Q: The target is 2,5-diamino-6-ribosylamino-4(3H)-pyrimidinone 5'-phosphate reductase from Agaricomycetes.

Target sequence: MSSSTTPPPFLTTALAGYDLKHHADRPSVTLTFAQSLDAKIAGTGGKQLILSGKESMIMTHWMRTMHDAILIGVGTALNDDPQLNARHLPARSPGTYESSSEHGQPYNLPRPVILDARLRLSPSCKLLGNFQSGTGRRPWVFTLDGSASPNPLQQVEWLERKQALEEAGARVVIVKGDLGNGTLSIQALLKTLHERGVHSLMVEGGASVIKSFLDASQGGVVDTIIVTVAPTFVGEDGVGYGVQLGESGGKFKHVSTQVVGVDTVFVLGPKDL

Starting minibinder sequence: MEFSMAELNEMEATLEKEIAALAAFRKENGVEADKELVDITMGLREMLLSVRLQKFRKERAARGLPNDD

Here is the predicted structure of the unmutated complex.
Amino acid sequence: MSSSTTPPPFLTTALAGYDLKHHADRPSVTLTFAQSLDAKIAGTGGKQLILSGKESMIMTHWMRTMHDAILIGVGTALNDDPQLNARHLPARSPGTYESSSEHGQPYNLPRPVILDARLRLSPSCKLLGNFQSGTGRRPWVFTLDGSASPNPLQQVEWLERKQALEEAGARVVIVKGDLGNGTLSIQALLKTLHERGVHSLMVEGGASVIKSFLDASQGGVVDTIIVTVAPTFVGEDGVGYGVQLGESGGKFKHVSTQVVGVDTVFVLGPKDL
Amino acid sequence: MEFSMAELNEMEATLEKEIAALAAFRKENGVEADKELVDITMGLREMLLSVRLQKFRKERAARGLPNDD
């Protein structure tokens, strides 16, 4: 992959439909992650792995510029303290290609979105520091309503965590839970994002988030899957994202296979019905 | 009506003092879980948050930074 001033063509092709057809009540969803040959996304105990080569990392940063928002789970946020921005892309002069960029930014920056059912995110994380300094967008933190707890001490503790995040610059958004299992409803999340003007969503990880979106895609919420396969093994102690797809596991079809540096990138789309 | 930064600082100090006094009372009397006192604490904390967010917005405006809600 050369260092060009435009995204790789296969990404442009894969995501072209997002501008042409909008869903009525949800964003277009790109689910993307890197895995080993043996389908692990993290090491023993969930330890972060650096799986992507340099060229795949640049590809990932291009993808971020092509979406309105980028989503990770709070586990990944706590473990990796990511910036979720677009680095390592060629310098751009102000001009025709940047006429729609805000305030002299060379590339569109997606809105960070954190799934955080219990408000565990640190108020001192890089995402919030970058917003405070003016180099990043305000993070949105989606959570369950902790004020509904029957325990008054838990209500106070939740409110204190919410206020600490809001004081640090987060926008905390309460959505309904998924029937009795203490997780957020993916459908409610997507509807809320759409209502707030998000038309394209890049979903990274970690394992719980990947599982949740693949499970919800039994109902068709994922429009594109982009998987980077690194040429290495992690072993059975590594963390996978396994889901039960049952006899309906084949909801996706191959769209494209690319070699990106030493990695293989698969693009999948929904099967035609 | 907008408050000045000086007014917001005074409101903040007053609310912080009241919240601390209530926390000390709840601890000294073993009533940390009393529902009525918890509700009062949450109300005071919501007022304090509103003050702090107004300060945050004023500070960003002075630096020329957008709210980016």

A: Every structure, and every gain, loss or lack of effect described here, is a computed estimate rather than a measurement.

Q: With the starting design as the reference, what does asparagine in place of the binder's Asp34 do?

A: Asp34 sits in the loop between the binder's helices and has no lasting contact with the target. Predicted binding is essentially unchanged. Asparagine makes no steady contact either, so the charge here seems to matter little. The reference stays.

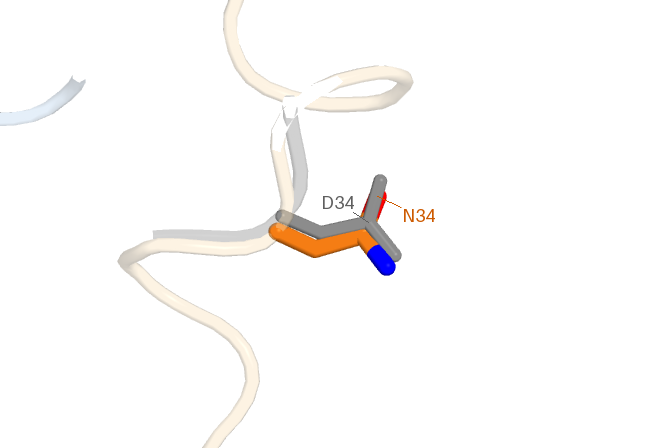
Asparagine (orange) in place of Asp34 (gray), with no target residue, blue in these close-ups, near enough to be drawn. Here and below, any dashes link polar atoms that lie close in one sampled model; the discussion ignores those that don't recur across predictions.

Q: What about phenylalanine in place of Pro66?

A: Pro66, in the binder's C-terminal tail, only grazes the target's Phe131. The mutation brings a large predicted loss. The model cannot place this variant with confidence, so there are no new contacts to interpret. Proline restricts the backbone and may help hold the tail in a useful shape.

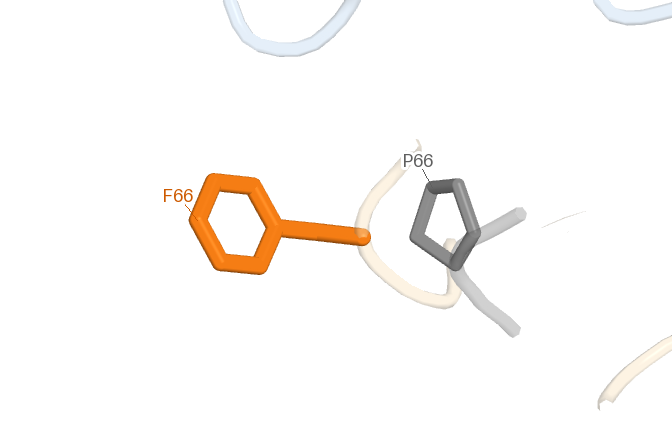
Phenylalanine in place of Pro66, with no target residue close enough to show.

Q: And tryptophan in place of Arg60?

A: Arg60, late in the binder's second helix, lies against the target's Phe131 and hydrogen-bonds to its backbone. This variant is far less likely to bind, by the model. No reliable arrangement of the complex emerges. A rigid, bulky ring probably cannot reproduce arginine's combination of reach and hydrogen bonding.

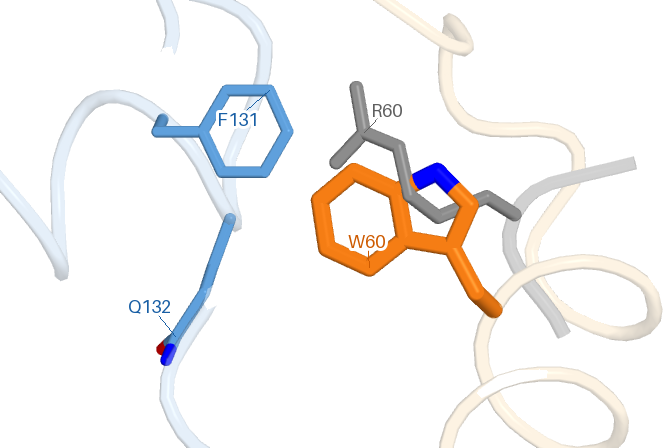
Tryptophan in place of Arg60, with the target's Phe131 and Gln132.

Q: How does serine in place of Asn67 fare?

A: The backbone of Asn67, in the binder's tail, hydrogen-bonds to the target's Arg138. Serine is predicted to destabilize the complex greatly. It only brushes Arg138, and the binder's neighboring Asp68 stops resting against that arginine too. Although the lost bond involves the backbone, the asparagine side chain may help position this stretch.

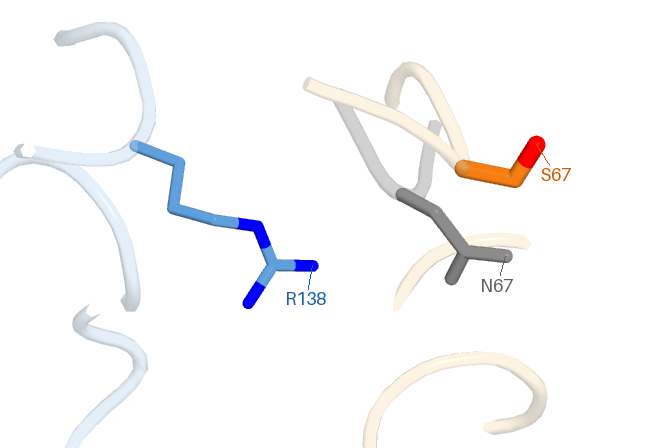
Serine in place of Asn67, with the target's Arg138.

Q: What happens with valine in place of Leu49?

A: Leu49, midway along the binder's second helix, nestles against the target's Gln163 and Glu166. The variant is predicted to bind much more weakly. Valine keeps Glu166 but no longer reaches Gln163. New contacts elsewhere, including the binder's Phe56 with the target's Gly169, do not compensate. Valine is shorter and less suited to a helix, and either could contribute.

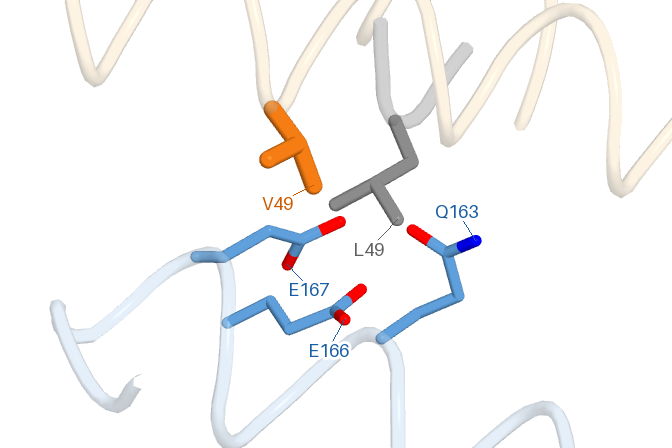
Valine in place of Leu49, with the target's Gln163, Glu166 and Glu167.

Q: What does asparagine in place of Arg45 do?

A: From the binder's second helix, Arg45 lies along the target's Glu160 and forms a salt bridge with it, while its backbone hydrogen-bonds to the target's Gln163. The result is a predicted loss. Asparagine just skims Gln163, and the binder's Asp68 now sits near the like-charged Glu102 of the target. The likely trouble is that the old interactions go with nothing useful replacing them.

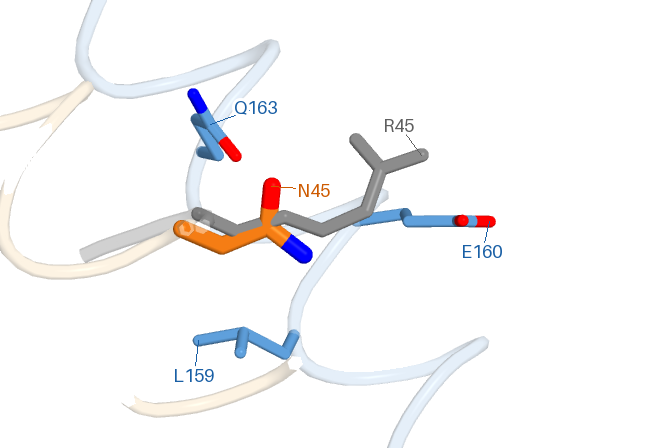
Asparagine in place of Arg45, with the target's Leu159, Glu160 and Gln163.

Q: And tyrosine in place of Glu46?

A: Glu46, also in the binder's second helix, makes only slight contact with the target's Gln163. With tyrosine, the design is less likely to bind, by the model. The ring finds no steady partner. So little contact is lost that this hardly explains the outcome.

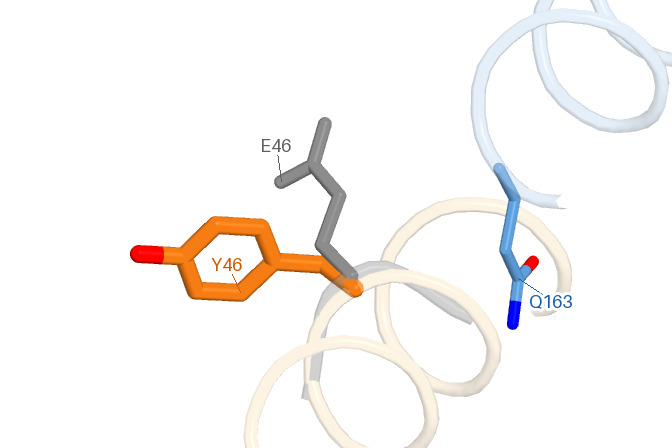
Tyrosine in place of Glu46, with the target's Gln163.

Q: What follows from serine in place of Arg63?

A: Arg63, at the end of the binder's second helix, hydrogen-bonds to the backbone of the target's Gln132. There is a large predicted loss. Serine has no lasting target contact, and the binder's Asp68 no longer leans on the target's Arg138. Arginine's long reach may secure the helix end and, indirectly, the tail beyond it.

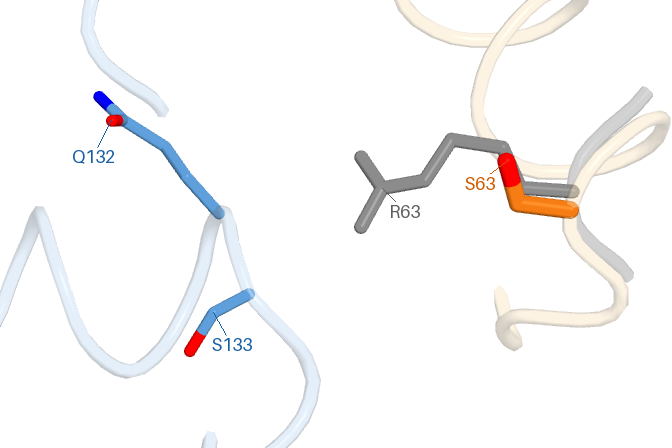
Serine in place of Arg63, with the target's Gln132 and Ser133.

Q: What about threonine in place of Arg45?

A: This again removes the binder arginine that pairs with the target's Glu160 and contacts its Gln163. Predicted binding stays about level, and the reference is kept. Threonine settles against the target's Leu159, as does the binder's Glu46. Threonine's methyl group may supply nonpolar contact that asparagine cannot, which would make the salt bridge dispensable when something takes its place.

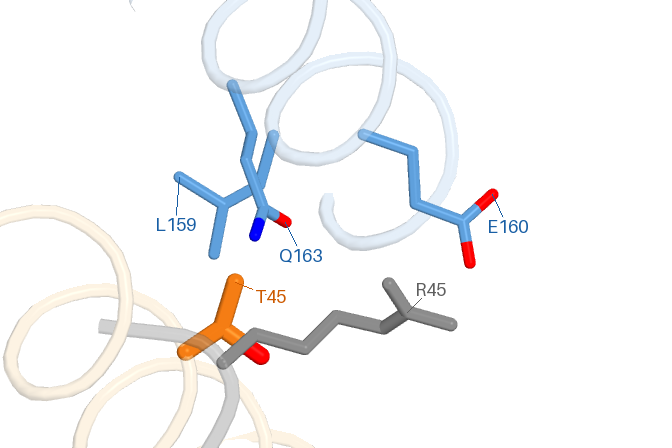
Threonine in place of Arg45, with the target's Leu159, Glu160 and Gln163.

Q: How does phenylalanine in place of Leu65 turn out?

A: Leu65, early in the binder's tail, rests on the target's Gly134. The mutation is predicted to destabilize the complex. The ring meets the target's His103, Gln105, Thr135 and Gly136, and the whole binder shifts. Its Val38 leaves the target's Pro152, and its Arg45 trades the salt bridge with the target's Glu160 for one with Glu167. Accommodating the ring apparently costs a better fit along the helix.

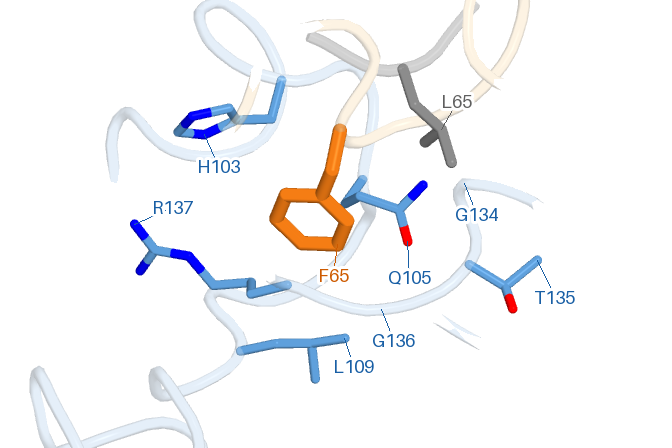
Phenylalanine in place of Leu65, with the old binder laid onto the new pose, near target residues including His103, Gln105, Gly134, Thr135 and Gly136.

Q: And glutamine in place of Lys35?

A: Lys35, at the start of the binder's second helix, has no steady partner on the target. The mutation gives a predicted gain. Glutamine lies against the target's Pro152 and hydrogen-bonds to its Gln155. The binder's Arg45 also picks up the target's Leu159, and its Asp68 the target's His103. A neutral amide can both donate and accept hydrogen bonds, which probably suits this uncharged spot. This variant becomes the reference.

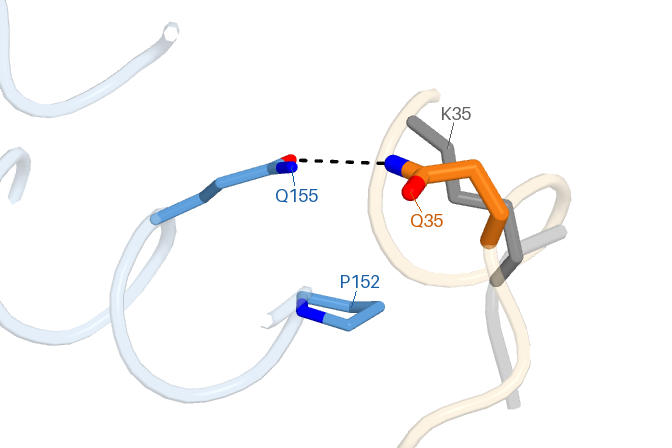
Glutamine in place of Lys35, with the target's Pro152 and Gln155.

Q: On that reference, what does lysine in place of Arg60 do?

A: The binder's Arg60 still lies against the target's Phe131 and bonds to its backbone. The variant is predicted to bind far more weakly, and its placement on the target is uncertain. Lysine keeps the positive charge, so charge alone seems insufficient. Taken with the tryptophan result, this suggests a need for arginine's flat, hydrogen-bonding guanidinium group on a long stalk.

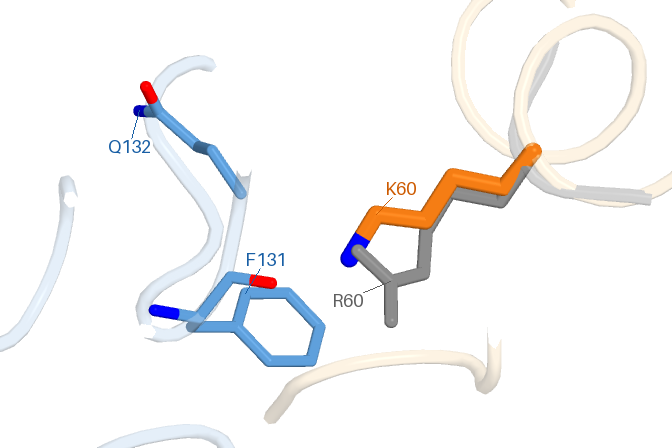
Lysine in place of Arg60, with the variant laid onto the earlier design's pose beside the target's Phe131 and Gln132.

Q: What about histidine in place of Leu49?

A: The binder's leucine touches the target's Gln163 and Glu166 but has no side-chain group to hydrogen-bond with them. Histidine is predicted to stabilize the complex. It keeps both contacts, adds the target's Glu167, and hydrogen-bonds to both glutamates. Nearby, the binder's Glu46 bonds to the target's Gln163, Leu53 meets the target's Glu167 and Met42 meets its Val156, though the binder's Arg45 leaves Leu159. Histidine plausibly offers the reach valine lacks, plus polar groups suited to an acidic surface. It joins Gln35 in the new reference.

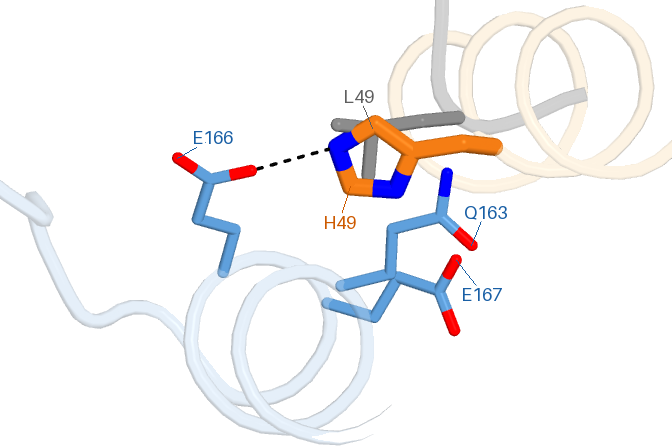
Histidine in place of Leu49, with the target's Gln163, Glu166 and Glu167.

Q: What happens with methionine in place of Val38?

A: Val38, early in the binder's second helix, fits against the target's Pro152 and Val156. The variant is predicted to bind more weakly than the reference. Methionine keeps only Pro152. The binder's Gln35 loses its hold on the target's Pro152 and Gln155, and its Ala33 parts from the target's Leu153. The longer side chain may pry this end of the interface open.

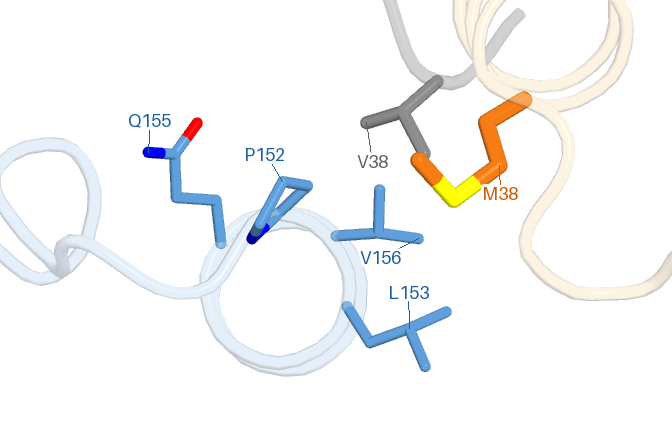
Methionine in place of Val38, with the target's Pro152, Leu153, Gln155 and Val156.

Q: And histidine in place of Arg26?

A: Arg26, in the binder's first helix, lightly brushes the target's Leu153. This is a predicted loss. Histidine makes no steady target contact. The binder's Ala33 and Val38 leave the target's Leu153 and Pro152, respectively, and its Gln35 loses the bond to Gln155, while contacts gained farther along do not make up for it. Arg26 may help support this corner of the binder.

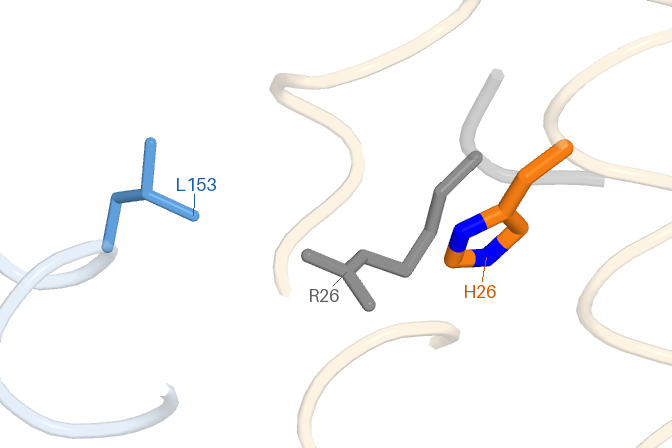
Histidine in place of Arg26, with the target's Leu153.

Q: What does lysine in place of Asp69 do?

A: Asp69, the binder's C-terminal residue, forms a salt bridge with the target's Arg138, and its backbone hydrogen-bonds to the target's Trp140 and Arg171. Lysine makes the design much less likely to bind, by the model. Its backbone bonds to Arg138 and Trp140, but the salt bridge is gone. The binder's Asn67 also loses its bonds to Arg138, and Asp68 its backbone bond to the target's Arg111. A positive charge among these arginines probably unsettles the tail.

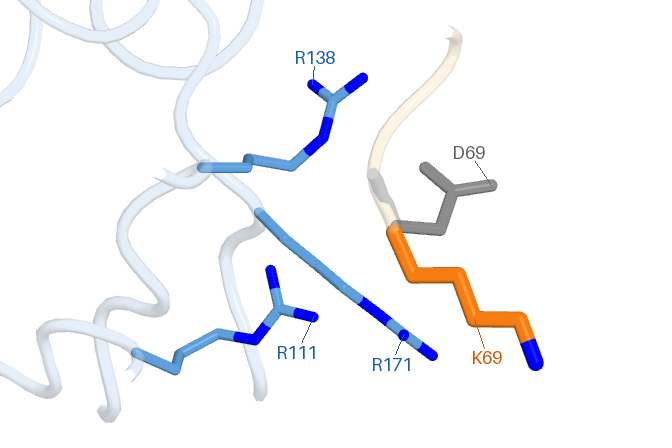
Lysine in place of Asp69, with the target's Arg111, Arg138 and Arg171.

Q: Which design is best overall?

A: The one carrying glutamine in place of Lys35 and histidine in place of Leu49. It shows a large predicted gain over the start, and its interface is modelled with confidence.

Its sequence: MEFSMAELNEMEATLEKEIAALAAFRKENGVEADQELVDITMGLREMLHSVRLQKFRKERAARGLPNDD

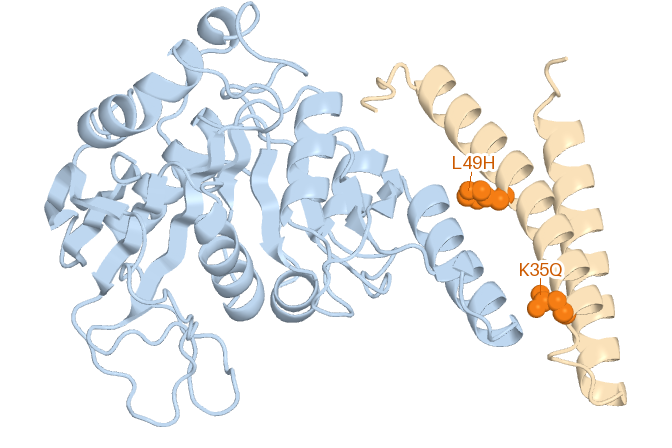
The whole final complex, with the target pale blue, the binder pale orange and the side chains that differ from the start as orange spheres.

Q: What does this target want from a binder?

A: The predictions favor a long helix followed by an acidic tail. Near the target's Pro152, Gln155 and Val156, they favor a neutral hydrogen-bonding side chain at binder position 35 and a compact nonpolar one at 38, with Arg26 retained nearby. The target's Glu166 and Glu167 suit histidine at binder position 49, alongside the salt bridge from the binder's Arg52. Position 45 accepts arginine or threonine, at least in the starting design.

Farther along, they favor the binder's Arg60 and Arg63 for bonding to the target's backbone at Phe131 and Gln132. In the tail, Pro66 and Asn67 are best kept, with Asp68 and Asp69 facing the target's arginine cluster.

The predictions disfavor aromatic rings at binder positions 46, 60, 65 and 66, extra length at 38, asparagine at 45, shorter side chains at 49, 63 and 67, lysine at 60, and a positive charge at 69.